# A Nanobody Against a Bacterial Putative DrsE Domain Protein

The starting design is a nanobody (VHH) that rests its three CDR loops and part of its framework against a helix and neighbouring loops of the target, a putative DrsE domain protein from bacteria. All structures and binding effects described here are computed, and none is measured.

Target sequence: MKKFLFILTNQPYNGTDNAYNALRLAKTLKEKGEEVRIFLMNNAVDLARNSTKKPENYDVDLVAMLKELYASGAMLKVCGSCQTRCGLHAGEPYFEAEVKGSMDILSEWVRQCDQAMTF

Starting nanobody: EVQLVESGGGLVQPGGSLTLSCAASGFTLSDYLNAWYRQAPGKKRELVAGIFRAGSLYYMDSVKGRFTISRDNAKNSVYLQMNSLRAEDTAVYYCARPAPDPYGTTPTFHWGQGTLVTVSS

This is the structural model for those sequences.
């Protein structure tokens, strides 16, 4: 079992499939028996906020994809300092207080994982 | 000792309803993410529904609008209301506390013993 770190940095629903492809790859690797760790920073922290809503014409609920991964045992941390400054919903709470992360946690995950990928 | 005990399974006709219950002991259920999984014969366990610590919800696509997860903190219990049941919902249903270690070592799941739901004519 390998350890894969996904660092997501981009706003969800930003006119690209950046977050969708990151979450889809993470889910696929987890289904293949690999360990998945997800760290959200920058505008990607909006993925962890209930205030982020799927646009009507989008066919995938990205927040639900993240929640599924987390509830299925993927490790999730979300930049704590970004909560007040980043994304379209800056200042809104994350859906779980325990997912608050730090650069210290990210540095440990970079050192521990077999591969780190930034999206 | 952490324990999760499911009840409420049984045989039901298609279109029927069941309510599953999960009584927790050894911990305060509302301090954790709680989830229902199911496993059909020959299939891998799959996540059905989750209720997060702050009350946010998750449902798998095939059960949205039919199943409702809820929590009663006074009874330290989590429930799954299942309506409009279909043959493909036949499975052993498990209550779980999926609580990944926040420092990233190993996810620690706590599982109940399971309750069988059979949907058949």
């Amino acid at each position: 079992m390998k350890k894969f770190l996904f660092i997501l940095t981009n706003q969800p629903y930003n006119g690209t499939d950046n977050a969708y492809n990151a979450l889809r790859l993470a889910k696929t690797l987890k289904e293949k028996g690999e360990e998945v760790r997800i760290f959200l920073m920058n505008n990607a922290v909006d993925l962890a906020r209930n205030s982020t809503k799927k646009p009507e014409n989008y066919d995938v609920d990205l927040v639900a994809m993240l929640k599924e991964l987390y509830a299925s045992g993927a490790m999730l941390k979300v930049c704590g300092s970004c909560q007040t400054r980043c994304g379209l919903h800056a200042g809104e709470p994350y859906f779980e207080a325990e997912v608050k992360g730090s650069m210290d946690i990210l540095s440990e995950w970079v050192r521990q994982c077999d591969q780190a990928m930034t999206f | 000792e952490v324990q999760l005990v499911e009840s409420g399974g049984g045989l039901v006709q298609p279109g029927g309803s069941l309510t599953l219950s999960c009584a927790a002991s050894g911990f305060t259920l509302s301090d954790y993410l709680n989830a229902w999984y199911r496993q059909a014969p020959g299939k891998k366990r799959e996540l059905v529904a989750g209720i997060f610590r702050a009350g946010s919800l998750y449902y798998m696509d095939s059960v949205k609008g039919r199943f409702t997860i809820s929590r009663d903190n006074a009874k330290n219990s989590v429930y799954l209301q299942m309506n409009s049941l279909r043959a493909e919902d036949t499975a052993v249903y498990y209550c779980a506390r999926p609580a990944p270690d926040p420092y990233g070592t190993t996810p620690t799941f706590h599982w109940g013993q399971g309750t069988l739901v059979t949907v058949s004519s």

Residues are numbered sequentially along each chain, without an antibody numbering scheme. At the centre of the modelled interface, binder F52 lies against target K67, Y70, F95 and E96. Also in CDR2, R53 forms a salt bridge with target E98, S56 hydrogen-bonds to target N50 and K67, and Y58 covers target K67 and E68.

Binder L33, Y37 and P98 gather around target A71, and framework L47 meets target E68. In CDR3, P100 and F109 touch target G73, while P102 reaches target K77. Each mutant is made from, and compared with, the best design so far, called the working design.

## 1. P to Y at position 100

Binding is evaluated for P to Y at position 100, which is predicted to help greatly. The CDR3 proline only touches target G73, whereas tyrosine lies against target Y70 and hydrogen-bonds to its backbone. The longer side chain probably pays off by supplying both an aromatic surface and a hydrogen-bond donor. This mutant becomes the working design.

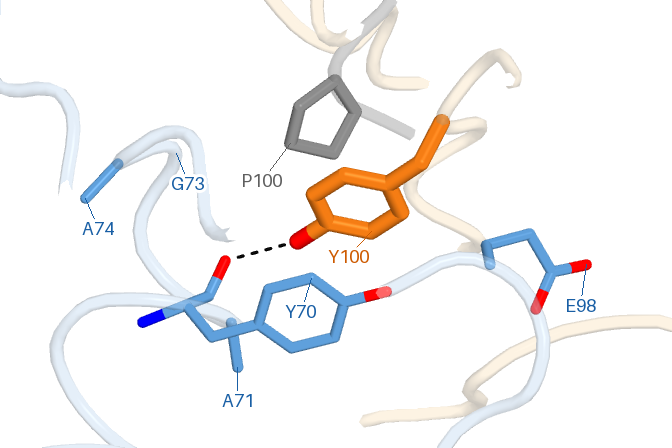
P to Y at position 100, with the old side chain in gray, the new in orange, and target Y70, A71, G73, A74 and E98 in blue. The close-ups each come from a single predicted structure, whose polar contacts are dashed; the text goes by what most predictions agree on, which may be fewer bonds.

## 2. S to Q at position 56

Built from the working design, the mutant with S to Q at position 56 is by far the weaker predicted binder. Serine in CDR2 hydrogen-bonds to target N50 and K67, but glutamine merely leans on N50. Binder Y58 also loses contact with target A64, and binder K64 loses its salt bridge to target D61. Glutamine may be too long to place its polar group where the hydroxyl sits, and serine stays.

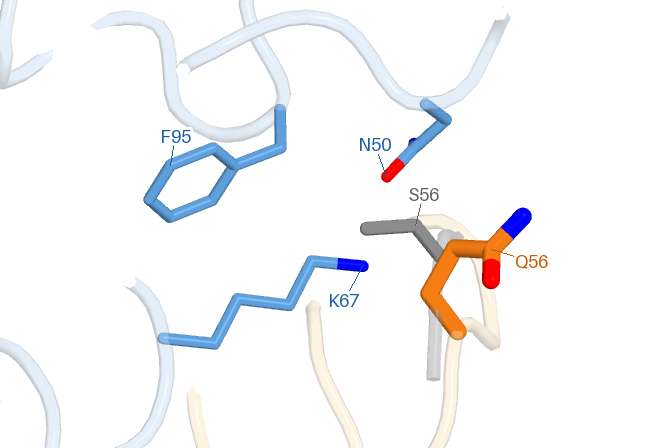
S to Q at position 56, beside target N50, K67 and F95.

## 3. F to I at position 52

For predicted binding, F to I at position 52 is strongly detrimental. Phenylalanine spans target K67, Y70, F95 and E96, joining the helix to a loop. The mutant cannot be placed reliably on the target, so its contacts are unknown, but a smaller, branched side chain plausibly fails to fill the space of the ring. F52 is kept.

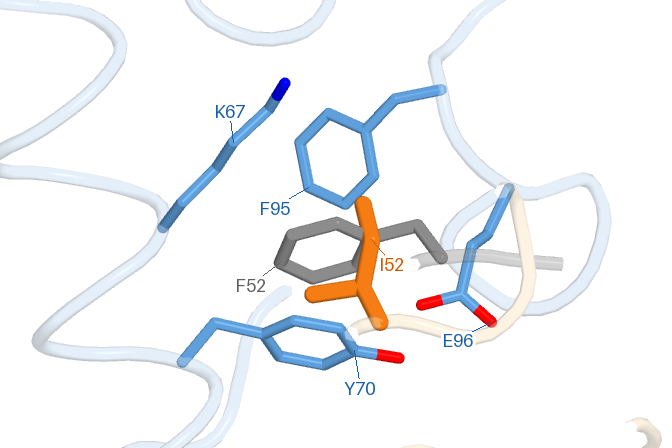
F to I at position 52, with target K67, Y70, F95 and E96.

## 4. Y to A at position 100

If we introduce Y to A at position 100, we see much looser modelled binding. Alanine gives up both the packing and the backbone hydrogen bond at target Y70, and only grazes target E98. Binder Y58 loses contact with target A64 and K67, and the salt bridge to target D61 disappears. New contacts from binder G104 to target W109 and from binder P107 to target M75 apparently cannot compensate, so tyrosine remains.

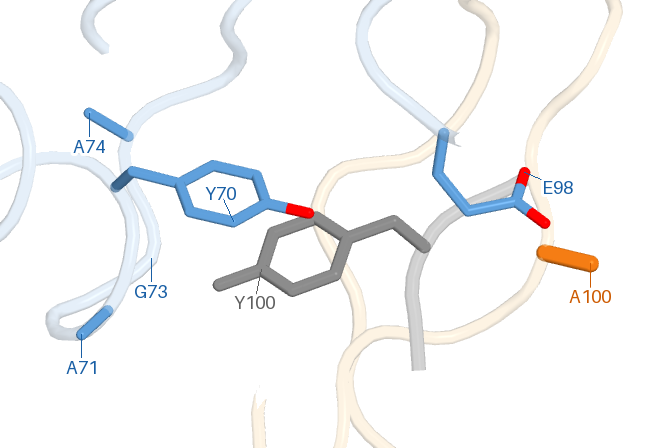
Y to A at position 100, near target Y70, G73, A74 and E98.

## 5. D to S at position 101

Evaluating D to S at position 101 shows that it helps predicted binding. Both side chains scarcely reach target K77, so direct contacts do not explain the gain. Elsewhere, binder R53 now packs against target E96, and the backbone of binder G104 hydrogen-bonds to target W109. A small, uncharged residue may let CDR3 settle more favorably. The mutation joins Y100 in the working design.

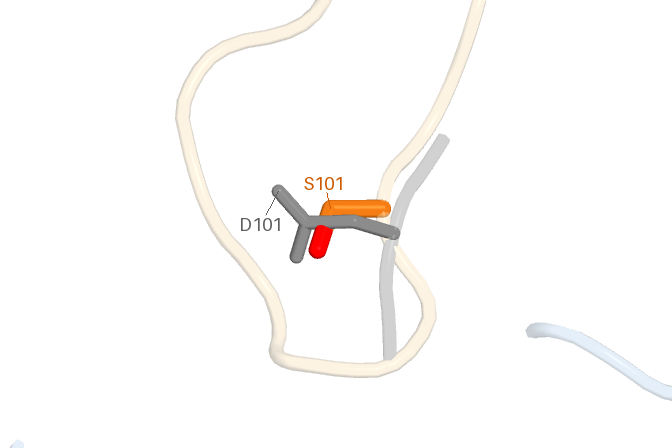
D to S at position 101, with no target residue close enough to be drawn.

## 6. F to Y at position 109

The mutant with F to Y at position 109 is computed to bind far more weakly than the working design. This CDR3 phenylalanine rests on target S72 and G73, while tyrosine hydrogen-bonds to their backbone. Binder S56 gains contact with target F95, but binder L33 leaves target Y70 and the bond from binder G104 to target W109 breaks. Accommodating the hydroxyl may cost more than its hydrogen bonds return. The mutation is set aside.

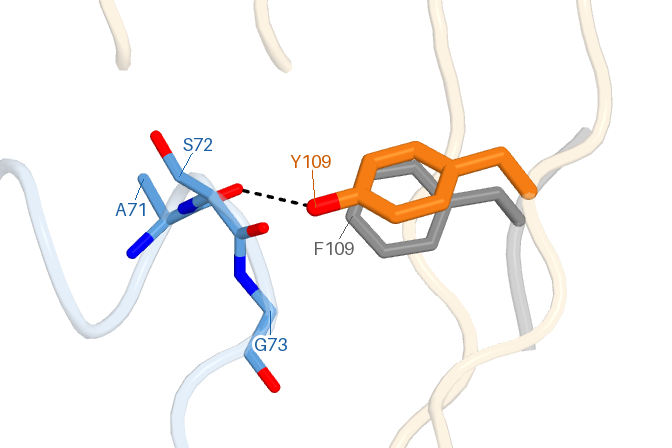
F to Y at position 109, next to target A71, S72 and G73.

## 7. T to G at position 105

For binding to the target, T to G at position 105 is predicted to be roughly neutral. Either residue only brushes target M75, which suggests that this CDR3 side chain contributes little. Binder Y100 gains a contact with target E98, while binder R53 stops packing against target E96. The working design keeps threonine.

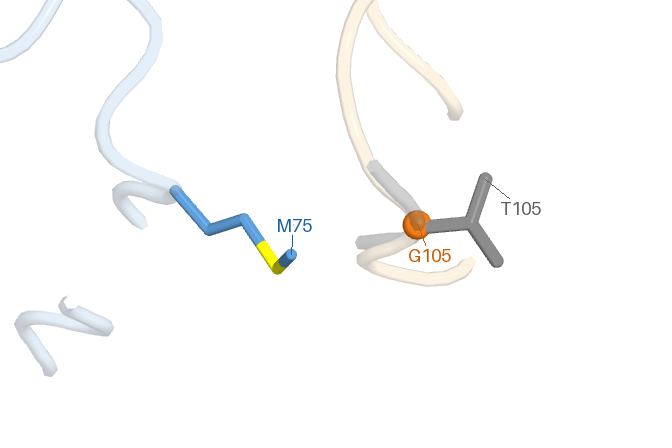
T to G at position 105, near target M75.

## 8. P to L at position 107

With P to L at position 107, we expect much looser binding. Proline in CDR3 sits against target G73, whereas leucine meets target M75 and the nanobody shifts. Binder Y32 and L33 pick up target E96, and binder R53 exchanges its backbone bond to that residue for a bond to the backbone of target Y94. Binder L47 and F52 lose target E68 and Y70, respectively. Proline is retained, its rigid ring perhaps helping to hold the original pose.

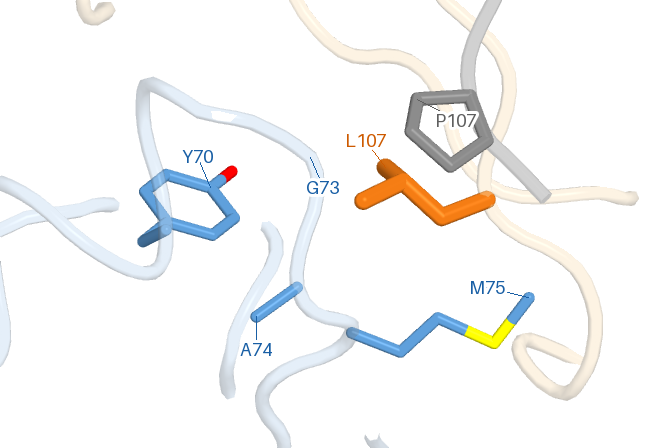
P to L at position 107, with target Y70, G73, A74 and M75.

## 9. Y to H at position 58

Binding is modelled for Y to H at position 58, and the mutation hurts it badly. The CDR2 tyrosine lies along target A64, K67 and E68 on one face of the helix. No dependable pose emerges with histidine, whose smaller, more polar ring may cover that face poorly. The working design is unchanged.

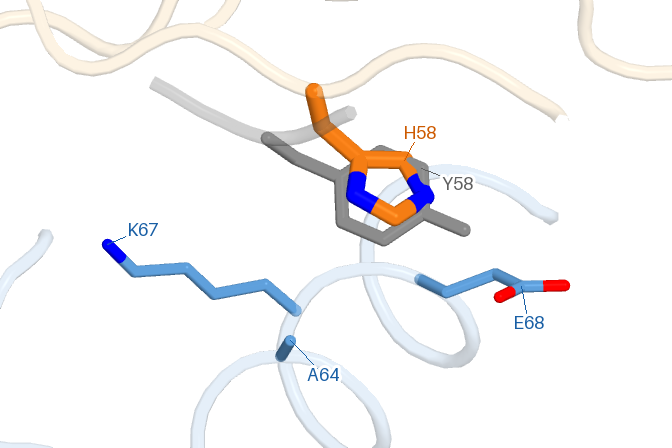
Y to H at position 58, alongside target A64, K67 and E68.

## 10. L to F at position 33

Made from the working design, the mutant with L to F at position 33 is a much weaker predicted binder. Leucine in CDR1 fits against target Y70 and A71, but the placement of the mutant is uncertain. Both residues are hydrophobic, so shape is the likelier problem: a rigid ring may not fit this close to the helix. Leucine stays.

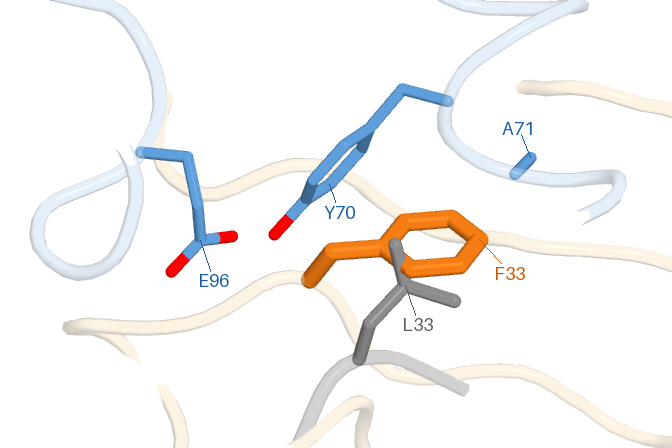
L to F at position 33, with target Y70, A71 and E96.

## 11. Y to N at position 58

For computed binding, Y to N at position 58 is highly detrimental. Asparagine still touches target K67 and hydrogen-bonds to the backbone of target A64, but the packing of tyrosine against target A64 and E68 is gone. Binder R53 also ceases to pack against target E96. Broad coverage of the helix seems worth more here than an added hydrogen bond, and Y58 is kept.

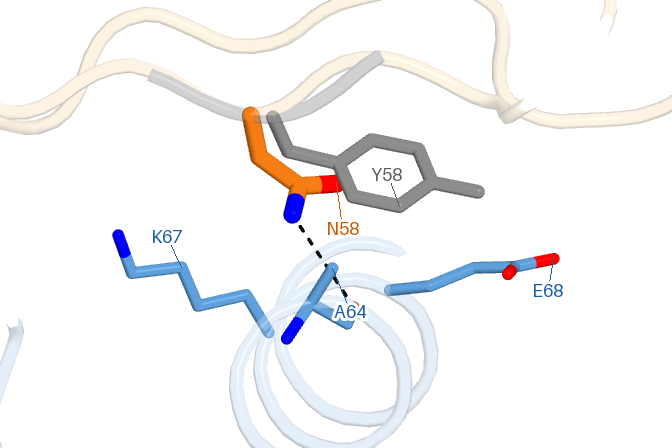
Y to N at position 58, beside target A64, K67 and E68.

## 12. F to T at position 109

If we introduce F to T at position 109, predicted binding loosens sharply. Phenylalanine covers target S72 and G73, while threonine makes no lasting contact and is probably too short. Binder L33 also loses its packing against target Y70, and binder Y100 and G104 lose their hydrogen bonds to target Y70 and W109. The phenyl ring, which appears to support contacts beyond its own, remains.

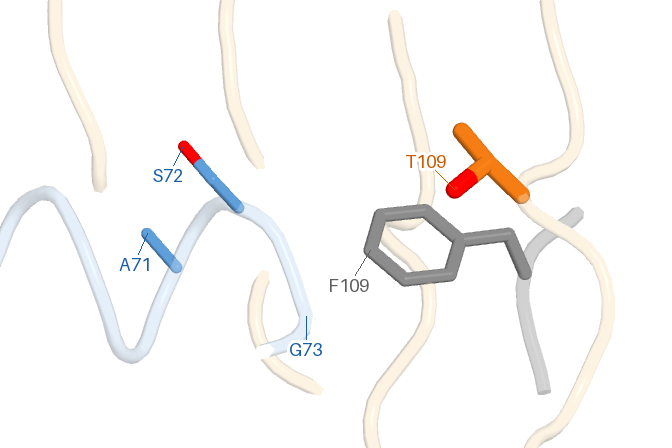
F to T at position 109, near target A71, S72 and G73.

## 13. L to H at position 33

On evaluation, L to H at position 33 greatly hurts predicted binding. Leucine offers a nonpolar surface to target Y70 and A71, and the histidine mutant yields no trustworthy complex for comparison. Histidine shares the flat shape of phenylalanine and adds polarity, so the results together suggest a preference for an aliphatic side chain. L33 is retained.

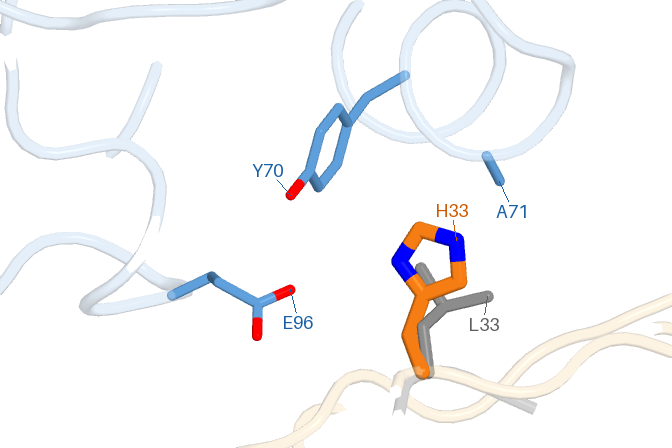
L to H at position 33, next to target Y70, A71 and E96.

## 14. S to Y at position 56

Compared with the working design, the mutant with S to Y at position 56 is expected to be far the weaker binder. Its pose is unresolved, leaving the fate of the hydrogen bonds to target N50 and K67 unknown. Tyrosine keeps a hydroxyl but carries it much farther from the backbone, and as with glutamine, size is the probable obstacle. Serine stays.

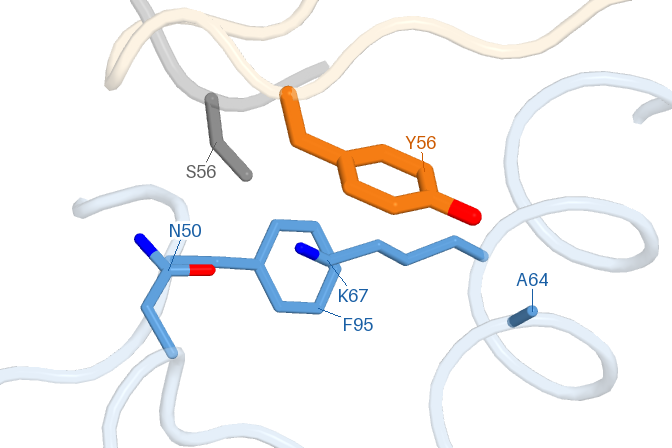
S to Y at position 56, with target N50, A64, K67 and F95.

## 15. P to W at position 102

For modelled binding, P to W at position 102 is about neutral. In the working design, this CDR3 proline hydrogen-bonds through its backbone to target K77. Tryptophan instead packs against target K77 and I105 and makes a backbone hydrogen bond to target W109, which loses its bond to binder G104. The gains and losses seem to cancel, and the mutation is not carried forward.

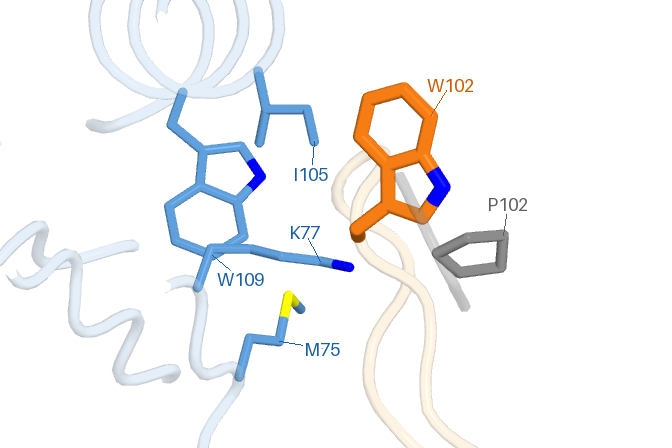
P to W at position 102, with the old binder laid onto the new pose near target M75, K77, I105 and W109.

## 16. F to V at position 52

Introducing F to V at position 52 gives much looser predicted binding. The working design seats its phenyl ring among target K67, Y70, A71, F95 and E96. Valine, like isoleucine, leaves the nanobody without a reliable placement, suggesting that hydrophobicity alone cannot replace the reach and flat face of the ring. Phenylalanine remains.

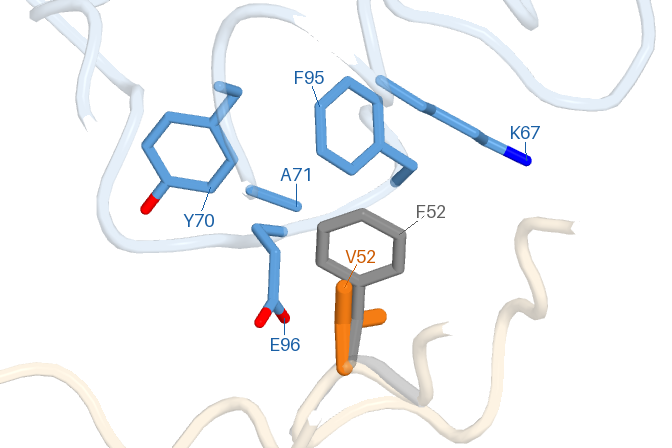
F to V at position 52, with the mutant laid onto the earlier pose among target K67, Y70, A71, F95 and E96.

## 17. Y to P at position 100

Binding is computed for Y to P at position 100, a return to the starting residue, and it suffers greatly. Tyrosine at this stage packs against target Y70 and hydrogen-bonds to the backbone of target Y70 and G73. Proline keeps only the packing, and the backbone bonds from binder P102 and G104 to target K77 and W109 vanish too. Tyrosine thus appears just as necessary with S101 present, and it is kept.

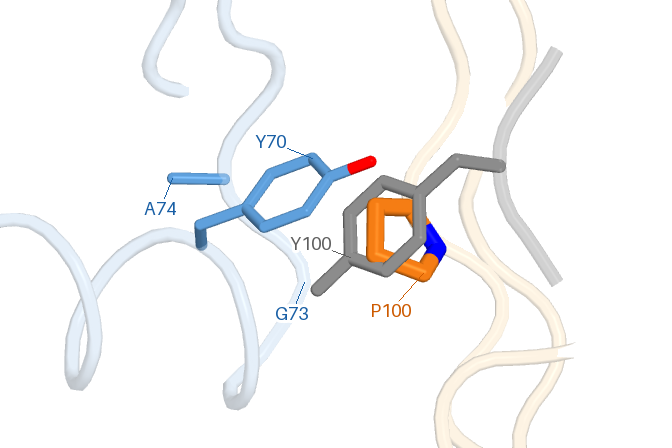
Y to P at position 100, with the old binder laid onto the new pose beside target Y70, G73 and A74.

## 18. P to I at position 98

Built from the working design, the mutant with P to I at position 98 is the stronger predicted binder. Both residues make only glancing contact with target A71, which does not explain the difference. However, binder Y100 now packs against target A74 and hydrogen-bonds to its backbone. Replacing proline may free CDR3 to seat that tyrosine better. The mutation enters the working design.

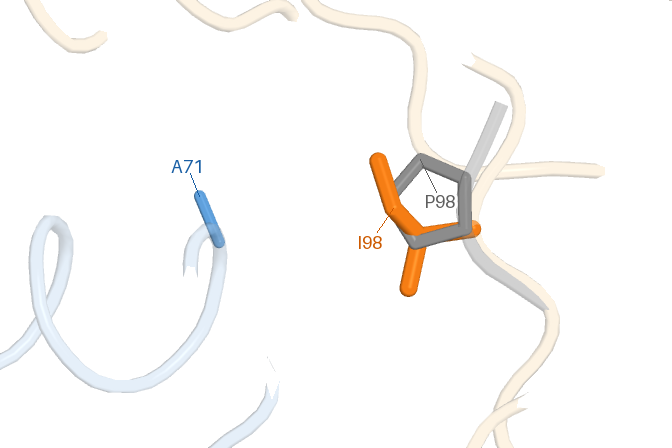
P to I at position 98, near target A71.

## 19. Y to R at position 58

For binding to the target, Y to R at position 58 is predicted to be severely detrimental. Tyrosine covers target A64, K67 and E68, while the mutant has no convincing pose. Arginine could in principle pair with target E68, but it is flexible, lacks an aromatic ring and would bring positive charge near target K67. Tyrosine stays.

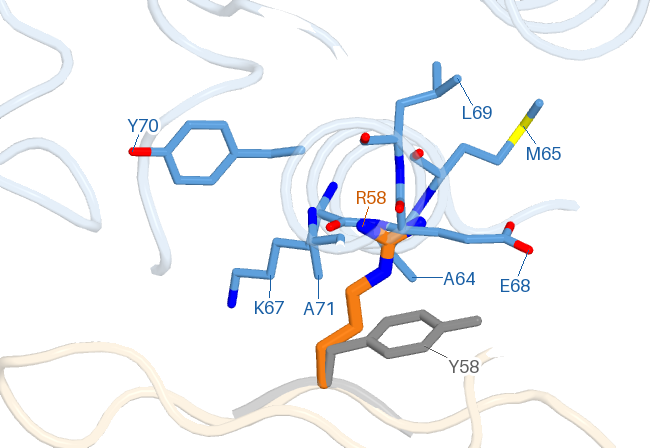
Y to R at position 58, with the mutant laid onto the earlier pose along target A64, K67, E68 and their neighbours.

## The final design and what the target favors

The best design of the series carries P to I at position 98, P to Y at position 100 and D to S at position 101. It is predicted to bind far better than the starting design, and its interface is modelled with confidence.

Final nanobody: EVQLVESGGGLVQPGGSLTLSCAASGFTLSDYLNAWYRQAPGKKRELVAGIFRAGSLYYMDSVKGRFTISRDNAKNSVYLQMNSLRAEDTAVYYCARIAYSPYGTTPTFHWGQGTLVTVSS

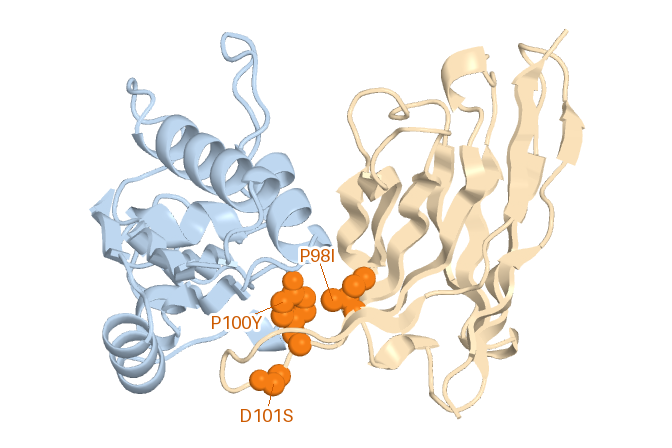
The whole final complex, with the target in pale blue, the binder in pale orange and the side chains that differ from the start as orange spheres.

The predictions favor a binder that covers the target helix from A64 to S72 and the adjoining loops with closely fitting side chains. On the binder, this means phenylalanine at position 52 between helix and loop, tyrosine at 58 along the helix, aliphatic leucine at 33 and a small, hydrogen-bonding serine at 56. Binder Y37, L47 and R53 also make contacts, though no mutant tests them.

In CDR3, the predictions favor tyrosine at position 100 to pack and hydrogen-bond to the target backbone, with proline at 107 and phenylalanine at 109 against target G73. Isoleucine at 98 and serine at 101 seem to help indirectly, while positions 102 and 105 tolerate the mutations tried without benefit.

The changes to avoid are those that shrink or replace the aromatic rings at binder positions 52, 58, 100 and 109, put a ring at 33, enlarge 56 or exchange the proline at 107 for leucine. Even a new hydrogen bond, as at 58 or 109, can accompany much weaker predicted binding when existing packing is lost.